The target was a SAM-dependent methyltransferase.

Target sequence: MTEVSTRSVRDAAVATRLRRTTALDVPEEFETWSVSDLADWLHDTEDDPQVSDEDFYQARKAVQMLGVEDV

Starting minibinder sequence: PSLKFLKELSDMVIEMLEAPAPSLEAKEDKATNLLAVFEVMQKILTGKEFKKALKKSRGMISNFLTDVKNKTKNEKLRKDITDFLKILAN

A model of the two together, with the target as the first chain:
């Protein structure tokens, strides 16, 4: 059973922001991903030719909600 | 959720509100982040708990979001803010 925390709220908020601001497919389990998983996903998204520059920009902004300068 | 957790959420929201946002784009970004956090909070808290967590910051939230609503050219963001302000007012 996963404990609810402010970190888990921030993780869920990243997924929520992506759904509000981009056309990207955001799987339901996205909210449980680690910072490392998010960084990997962001790098893959940057390299994906079907993802617009605007959607990538918004994805990077969403991941920055986790708040660390060196993600 | 415990009273400690509600206080932690309250502090998090206040910290987010206090973060500097010097440009309209930064303000829109901040509003978008706040709305996402509020949506998650509404999913995990009862209405009573949600209101309690935001009690201290309610005025700051309303003032900030209204300012962004009035300035933004992003119609989706304006609608999302409008919808949330109705929730906050209830």
């Amino acid at each position: 059973m996963t404990e609810v925390s402010t970190r888990s709220v921030r993780d869920a908020a990243v997924a929520t922001r992506l759904r509000r601001t981009t056309a990207l497919d955001v799987p339901e389990e996205f909210e449980t991903w680690s910072v490392s998983d998010l960084a990997d996903w962001l790098h893959d998204t940057e390299d994906d030719p079907q993802v617009s520059d605007e959607d990538f920009y918004q994805a990077r902004k969403a991941v920055q909600m986790l708040g660390v300068e060196d993600v | 959720p415990s009273l400690k957790f509600l206080k932690e959420l309250s502090d998090m929201v206040i910290e987010m509100l206090e973060a500097p946002a010097p440009s309209l784009e930064a303000k829109e970004d901040k509003a978008t982040n706040l709305l996402a956090v509020f949506e998650v909070m509404q999913k995990i808290l009862t209405g009573k708990e949600f209101k309690k967590a935001l009690k201290k910051s309610r005025g700051m939230i309303s003032n900030f979001l209204t300012d962004v609503k009035n300035k933004t050219k992003n119609e989706k963001l304006r609608k999302d803010i409008t919808d949330f302000l109705k929730i906050l007012a209830n």

All structures and outcomes described here are computed predictions, and none was measured in the laboratory.

The first step, M41H, replaced a methionine on binder helix 2 that only grazed the target's Val9. The variant scored below the starting design. His41 remained just as marginal, while binder Leu9 lost its contact with target Val9 and binder Phe5 slipped off target Ser5. A polar ring here may have disturbed the packing of helix 1.

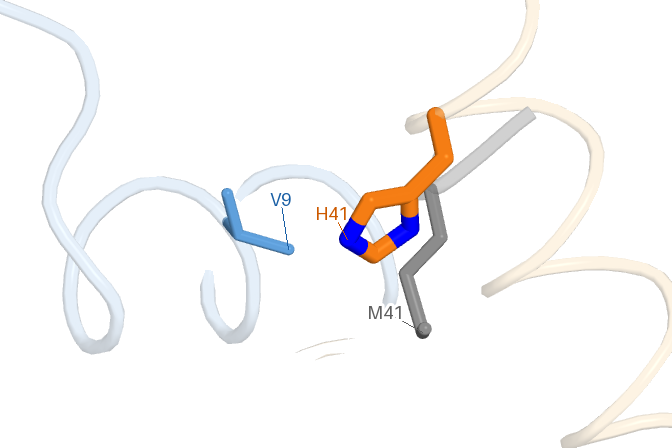
M41H beside target Val9, with the old side chain in gray, the new one in orange and the target in blue. In every panel, a dashed line is a polar contact in that particular model; some don't hold up in repeat predictions, and the text doesn't count them.

Next, A36M lengthened a helix 2 alanine that nestled against the target's Ala13, Thr16 and Arg17. This was predicted to destabilize the complex severely. Met36 kept the same neighbours, but binder Glu39 left target Thr16 and binder Asp80 lost its salt bridge to target Arg20. The longer side chain probably propped apart surfaces that a methyl group had allowed to meet.

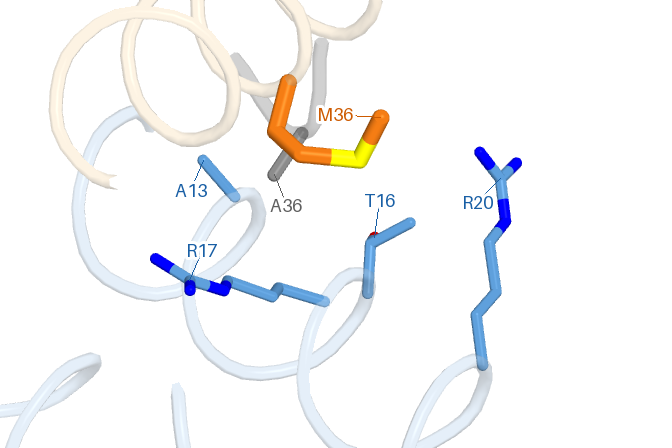
A36M with target Ala13, Thr16, Arg17 and Arg20.

T32Y, N33K and A36Q together changed helix 2 residues that all touched the target's Arg17, Asn33 through a hydrogen bond. The combination scored far below the starting design, and the binder could not be placed reliably. Added bulk and a lysine next to an arginine were both plausible causes, but their effects could not be separated.

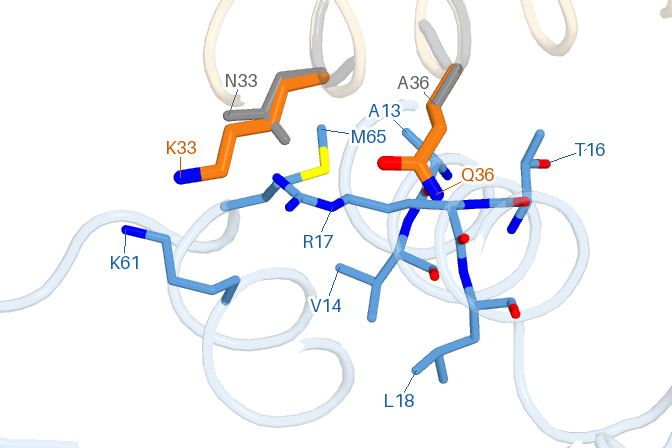
A36Q and N33K laid onto the earlier pose, with target residues including Ala13, Thr16, Arg17, Lys61 and Met65.

D29A removed a helix 2 carboxylate that formed salt bridges with the target's Arg17 and Lys61. The mutant was predicted to bind far more weakly. No dependable arrangement of the complex emerged, suggesting that this charge pairing helped anchor the binder.

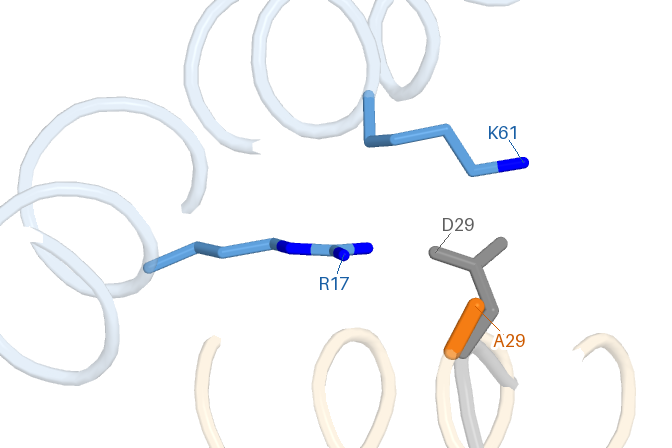
D29A laid onto the earlier pose, with target Arg17 and Lys61.

A36Y put an aromatic ring where the binder's alanine met target Ala13, Thr16 and Arg17. It scored below the starting design. Tyr36 also reached target Arg20, but that arginine lost its bridge to binder Asp80 and had binder Lys43, a like charge, close by. As with methionine, binder Glu39 left target Thr16, so limited room seemed the common problem.

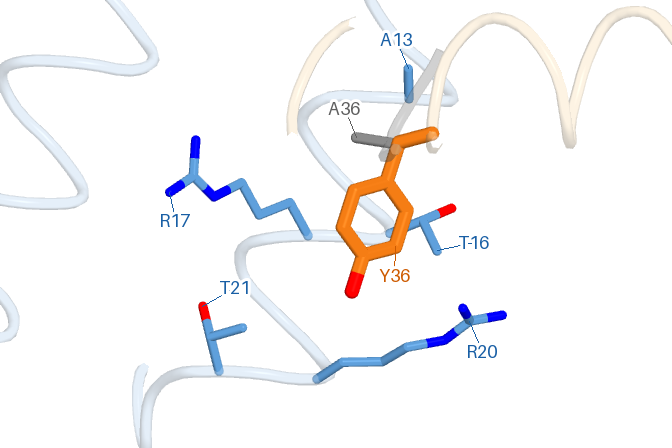
A36Y with target Ala13, Thr16, Arg17, Arg20 and Thr21.

One turn along helix 2, V40F enlarged a valine that rested on the target's Val9, Ala12 and Ala13. The mutation was predicted to diminish binding sharply. The binder's position became uncertain, probably because the ring could not fit where valine had closely matched this patch of small hydrophobic residues.

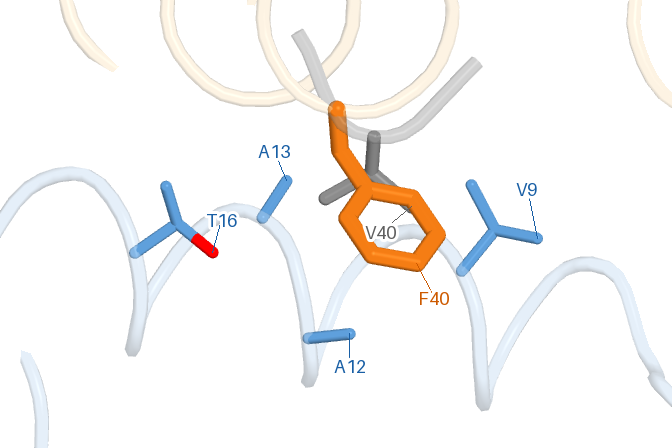
V40F with target Val9, Ala12, Ala13 and Thr16.

On binder helix 1, M12T shortened a methionine lying against the target's Thr6 and Arg10. The variant scored above the starting design and became the current lead. Thr12 only brushed those residues, but binder Asn33 settled against target Arg17, binder Val37 met target Ala13, and binder Lys76 hydrogen-bonded to the backbone of target Arg20. Contacts with the target's Tyr57, Lys61 and Met65 were lost. The gain may have come from this redistribution more than from any contact made by threonine.

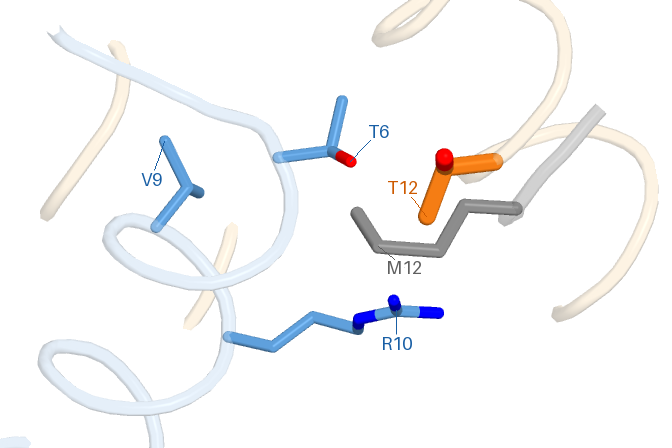
M12T with target Thr6, Val9 and Arg10.

The following step combined L9V, E39Y and D80E. Binder Leu9 had covered target Val9, while binder Glu39 and Asp80, on helices 2 and 4, had paired with target Arg20. The result fell far below the current lead. The binder's new Val9 merely skimmed target Thr6, Tyr39 stayed against target Thr16 without a salt bridge, and Glu80 preserved its bridge. Lost hydrophobic contact, lost charge pairing or both could have been responsible.

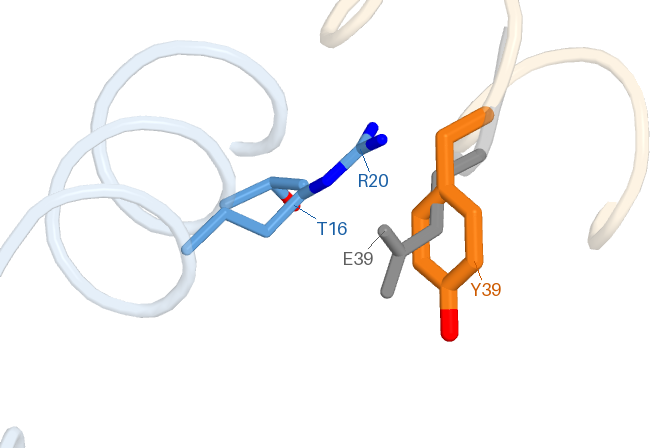
E39Y with target Thr16 and Arg20.

T32D introduced an acid on helix 2 where threonine had leaned on the target's Arg17. It was predicted to stabilize the complex and was carried forward with M12T. Asp32 formed a salt bridge with that arginine and also touched target Thr21. A short, negatively charged side chain apparently suited this basic stretch of the target.

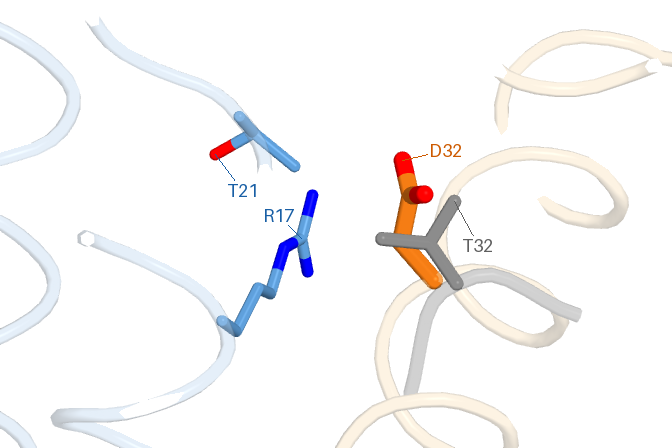
T32D with target Arg17 and Thr21.

G47A added a methyl group at a helix 3 position with no persistent target contact. The variant scored below the current lead. Ala47 also stayed off the target, yet binder Asp32 lost target Thr21 and binder Lys76 lost its hydrogen bond, while contacts with the target's Tyr57, Lys61 and Met65 returned. The effect was presumably indirect, through the binder's own packing.

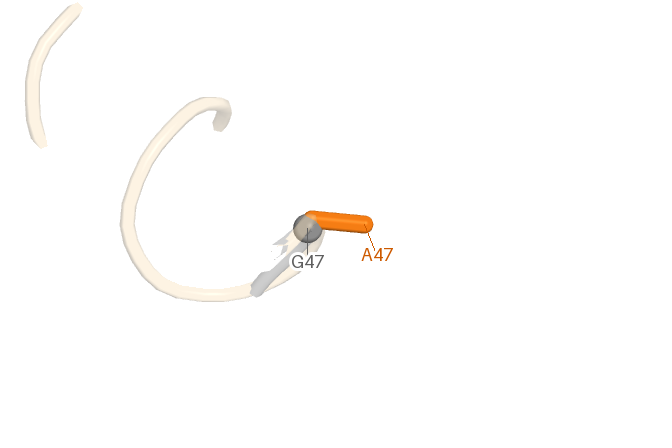
G47A, with the old binder laid onto the new pose and no target residue near enough to draw.

N33D placed a charge on helix 2 where asparagine had hydrogen-bonded to the target's Arg17. Predicted binding was essentially unchanged, and the mutation was not kept. Asp33 gained a salt bridge to the arginine as binder Asp32 lost its own, so the neighbouring acids seemed simply to trade a partner.

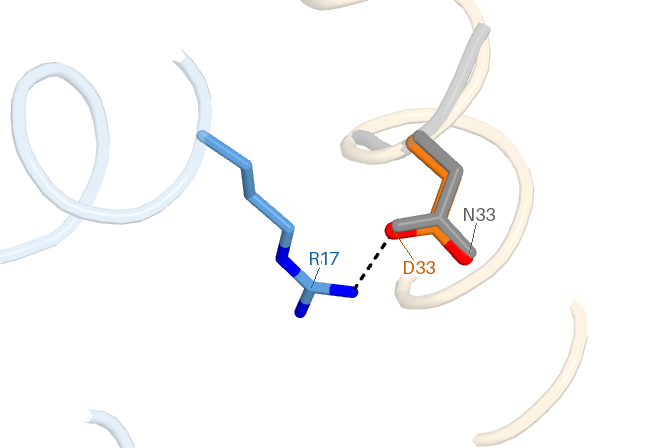
N33D with target Arg17.

D29E extended the binder's Asp29, then paired with target Arg17, by a methylene group. This variant was predicted to bind more weakly than the current lead. Glu29 paired with target Lys61 instead, and binder Asp32 also lost its bridge to Arg17. Since the charge was conserved, the carboxylate's exact position probably mattered too.

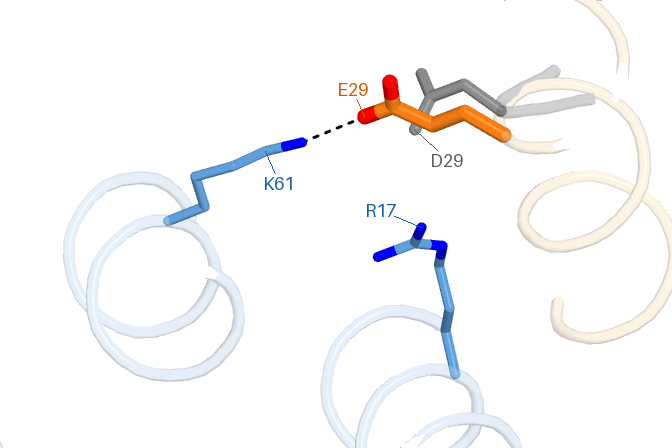
D29E with target Arg17 and Lys61.

P1S, T12M and N33D then came together. The binder's terminal Pro1 had made no lasting target contact, Thr12 had grazed target Thr6 and Arg10, and Asn33 had hydrogen-bonded to target Arg17. The set was predicted to boost binding and became the current lead. The restored Met12 lay against target Arg10, and Asp33 again took over the salt bridge from binder Asp32. N33D alone had been neutral and removing Met12 had earlier helped, so the benefit may have depended on context, and no single mutation could be credited.

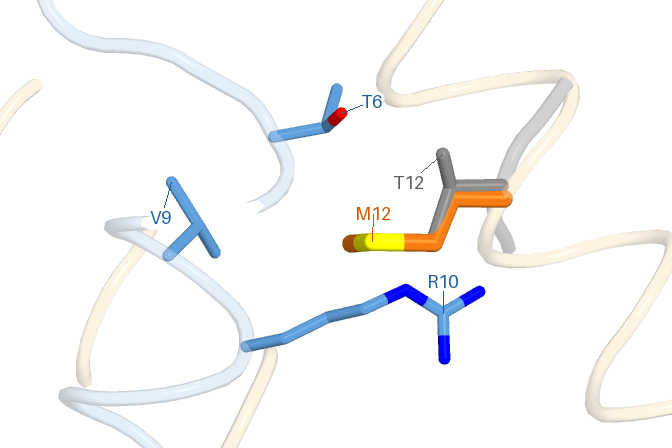
T12M with target Thr6, Val9 and Arg10.

V37T, E39K and K76R altered binder residues that touched, respectively, the target's Ala13, its Thr16 and Arg20, and its Arg20 backbone. They were predicted to destabilize the complex greatly. The binder shifted, Thr37 met target Arg10, and neither Lys39 nor Arg76 held on to the target. Binder Asp29 also lost its bridge to target Lys61. Charge reversal opposite Arg20 was a likely contributor, though it was never tested alone.

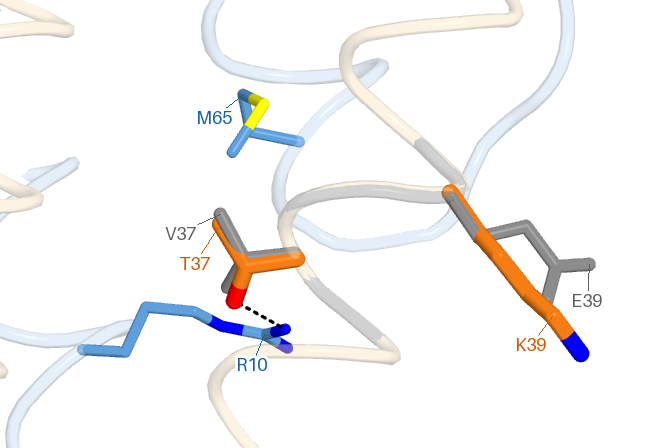
E39K and V37T with target Arg10 and Met65, the old binder laid onto the new pose.

On helix 4, K76D replaced the lysine that hydrogen-bonded to the backbone of target Arg20. It scored below the current lead. Asp76 made no sustained contact, plausibly because it was too short and could not donate a hydrogen bond to a backbone carbonyl.

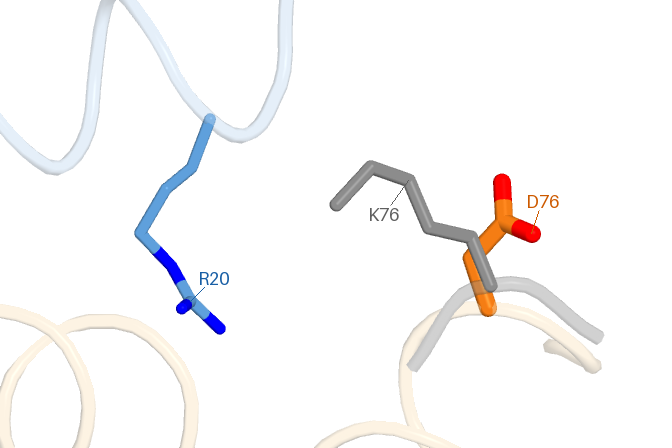
K76D with target Arg20.

Another step joined D33N, A53V and N74D. Binder Asp33 had formed a salt bridge with target Arg17, whereas Ala53 in binder helix 3 and Asn74 in a binder loop had no regular target partners. The variant was predicted to bind much more weakly. Asn33 hydrogen-bonded to the arginine and touched target Met65, but binder Asp29 lost its backbone hydrogen bond with Arg17 and binder Asp32 left target Thr21. Exchanging amide and acid at position 33 had made little difference before, so the other mutations may have contributed indirectly.

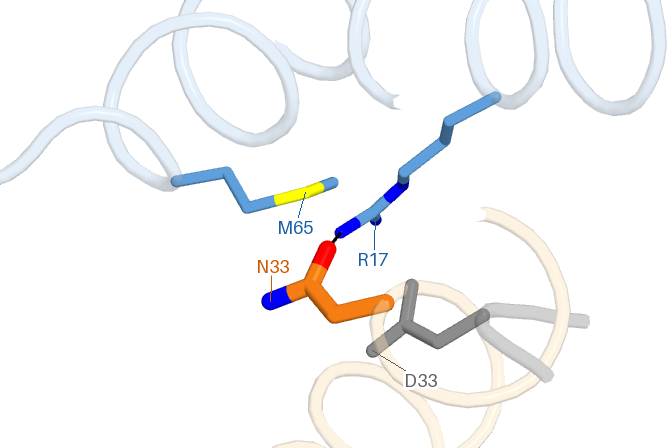
D33N with target Arg17 and Met65.

D32F substituted a hydrophobic ring for the binder aspartate lying against target Arg17 and Thr21. The mutant scored far below the current lead. Phe32 touched the same residues, but binder Lys76 lost its hydrogen bond and sat near the positive charge of target Arg20, and binder Glu15 lost a salt bridge to target Arg10. Extra bulk and the loss of negative charge may both have unsettled the interface.

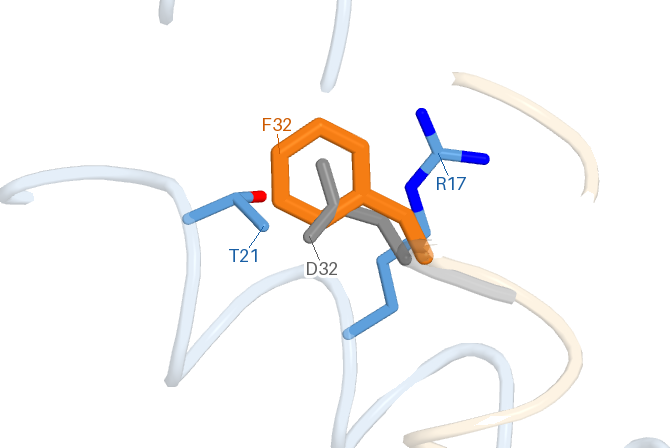
D32F with target Arg17 and Thr21.

The best design came from the step combining P1S, T12M and N33D, and it scored far above the starting design, with a confidently predicted interface. Because Met12 had been restored, its net mutations were P1S, T32D and N33D.

Final sequence: SSLKFLKELSDMVIEMLEAPAPSLEAKEDKADDLLAVFEVMQKILTGKEFKKALKKSRGMISNFLTDVKNKTKNEKLRKDITDFLKILAN

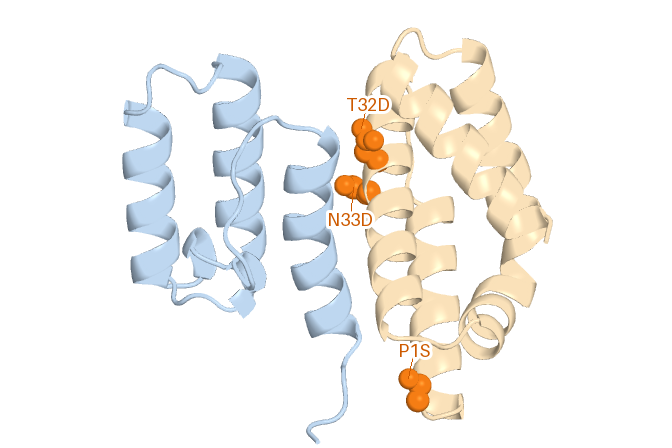
The final complex, with the target in pale blue, the binder in pale orange and the side chains that differ from the start as orange spheres.

Overall, the predictions favored a binder whose helix 2 offered acids to the target's basic residues and compact nonpolar groups to its hydrophobic patch. Around target Arg17, that meant aspartates at binder positions 29, 32 and 33, with Asp29 also reaching target Lys61 and the evidence weakest for Asp33. Target Arg20 was best served by binder Glu39 and Asp80, with binder Lys76 donating a hydrogen bond to its backbone. The binder's Ala36, Val37 and Val40 fitted closely around target Ala13. On helix 1, Phe5, Leu9 and Met12 covered the target from Val4 to Arg10 and Glu15 paired with that arginine, although position 12 also accepted threonine. The predictions disfavored bulky side chains at binder positions 32, 36 and 40, removing or lengthening the acid at 29, histidine at 41, alanine at 47 and aspartate at 76. Giving up Glu39 also looked costly, though it was only tried alongside other mutations.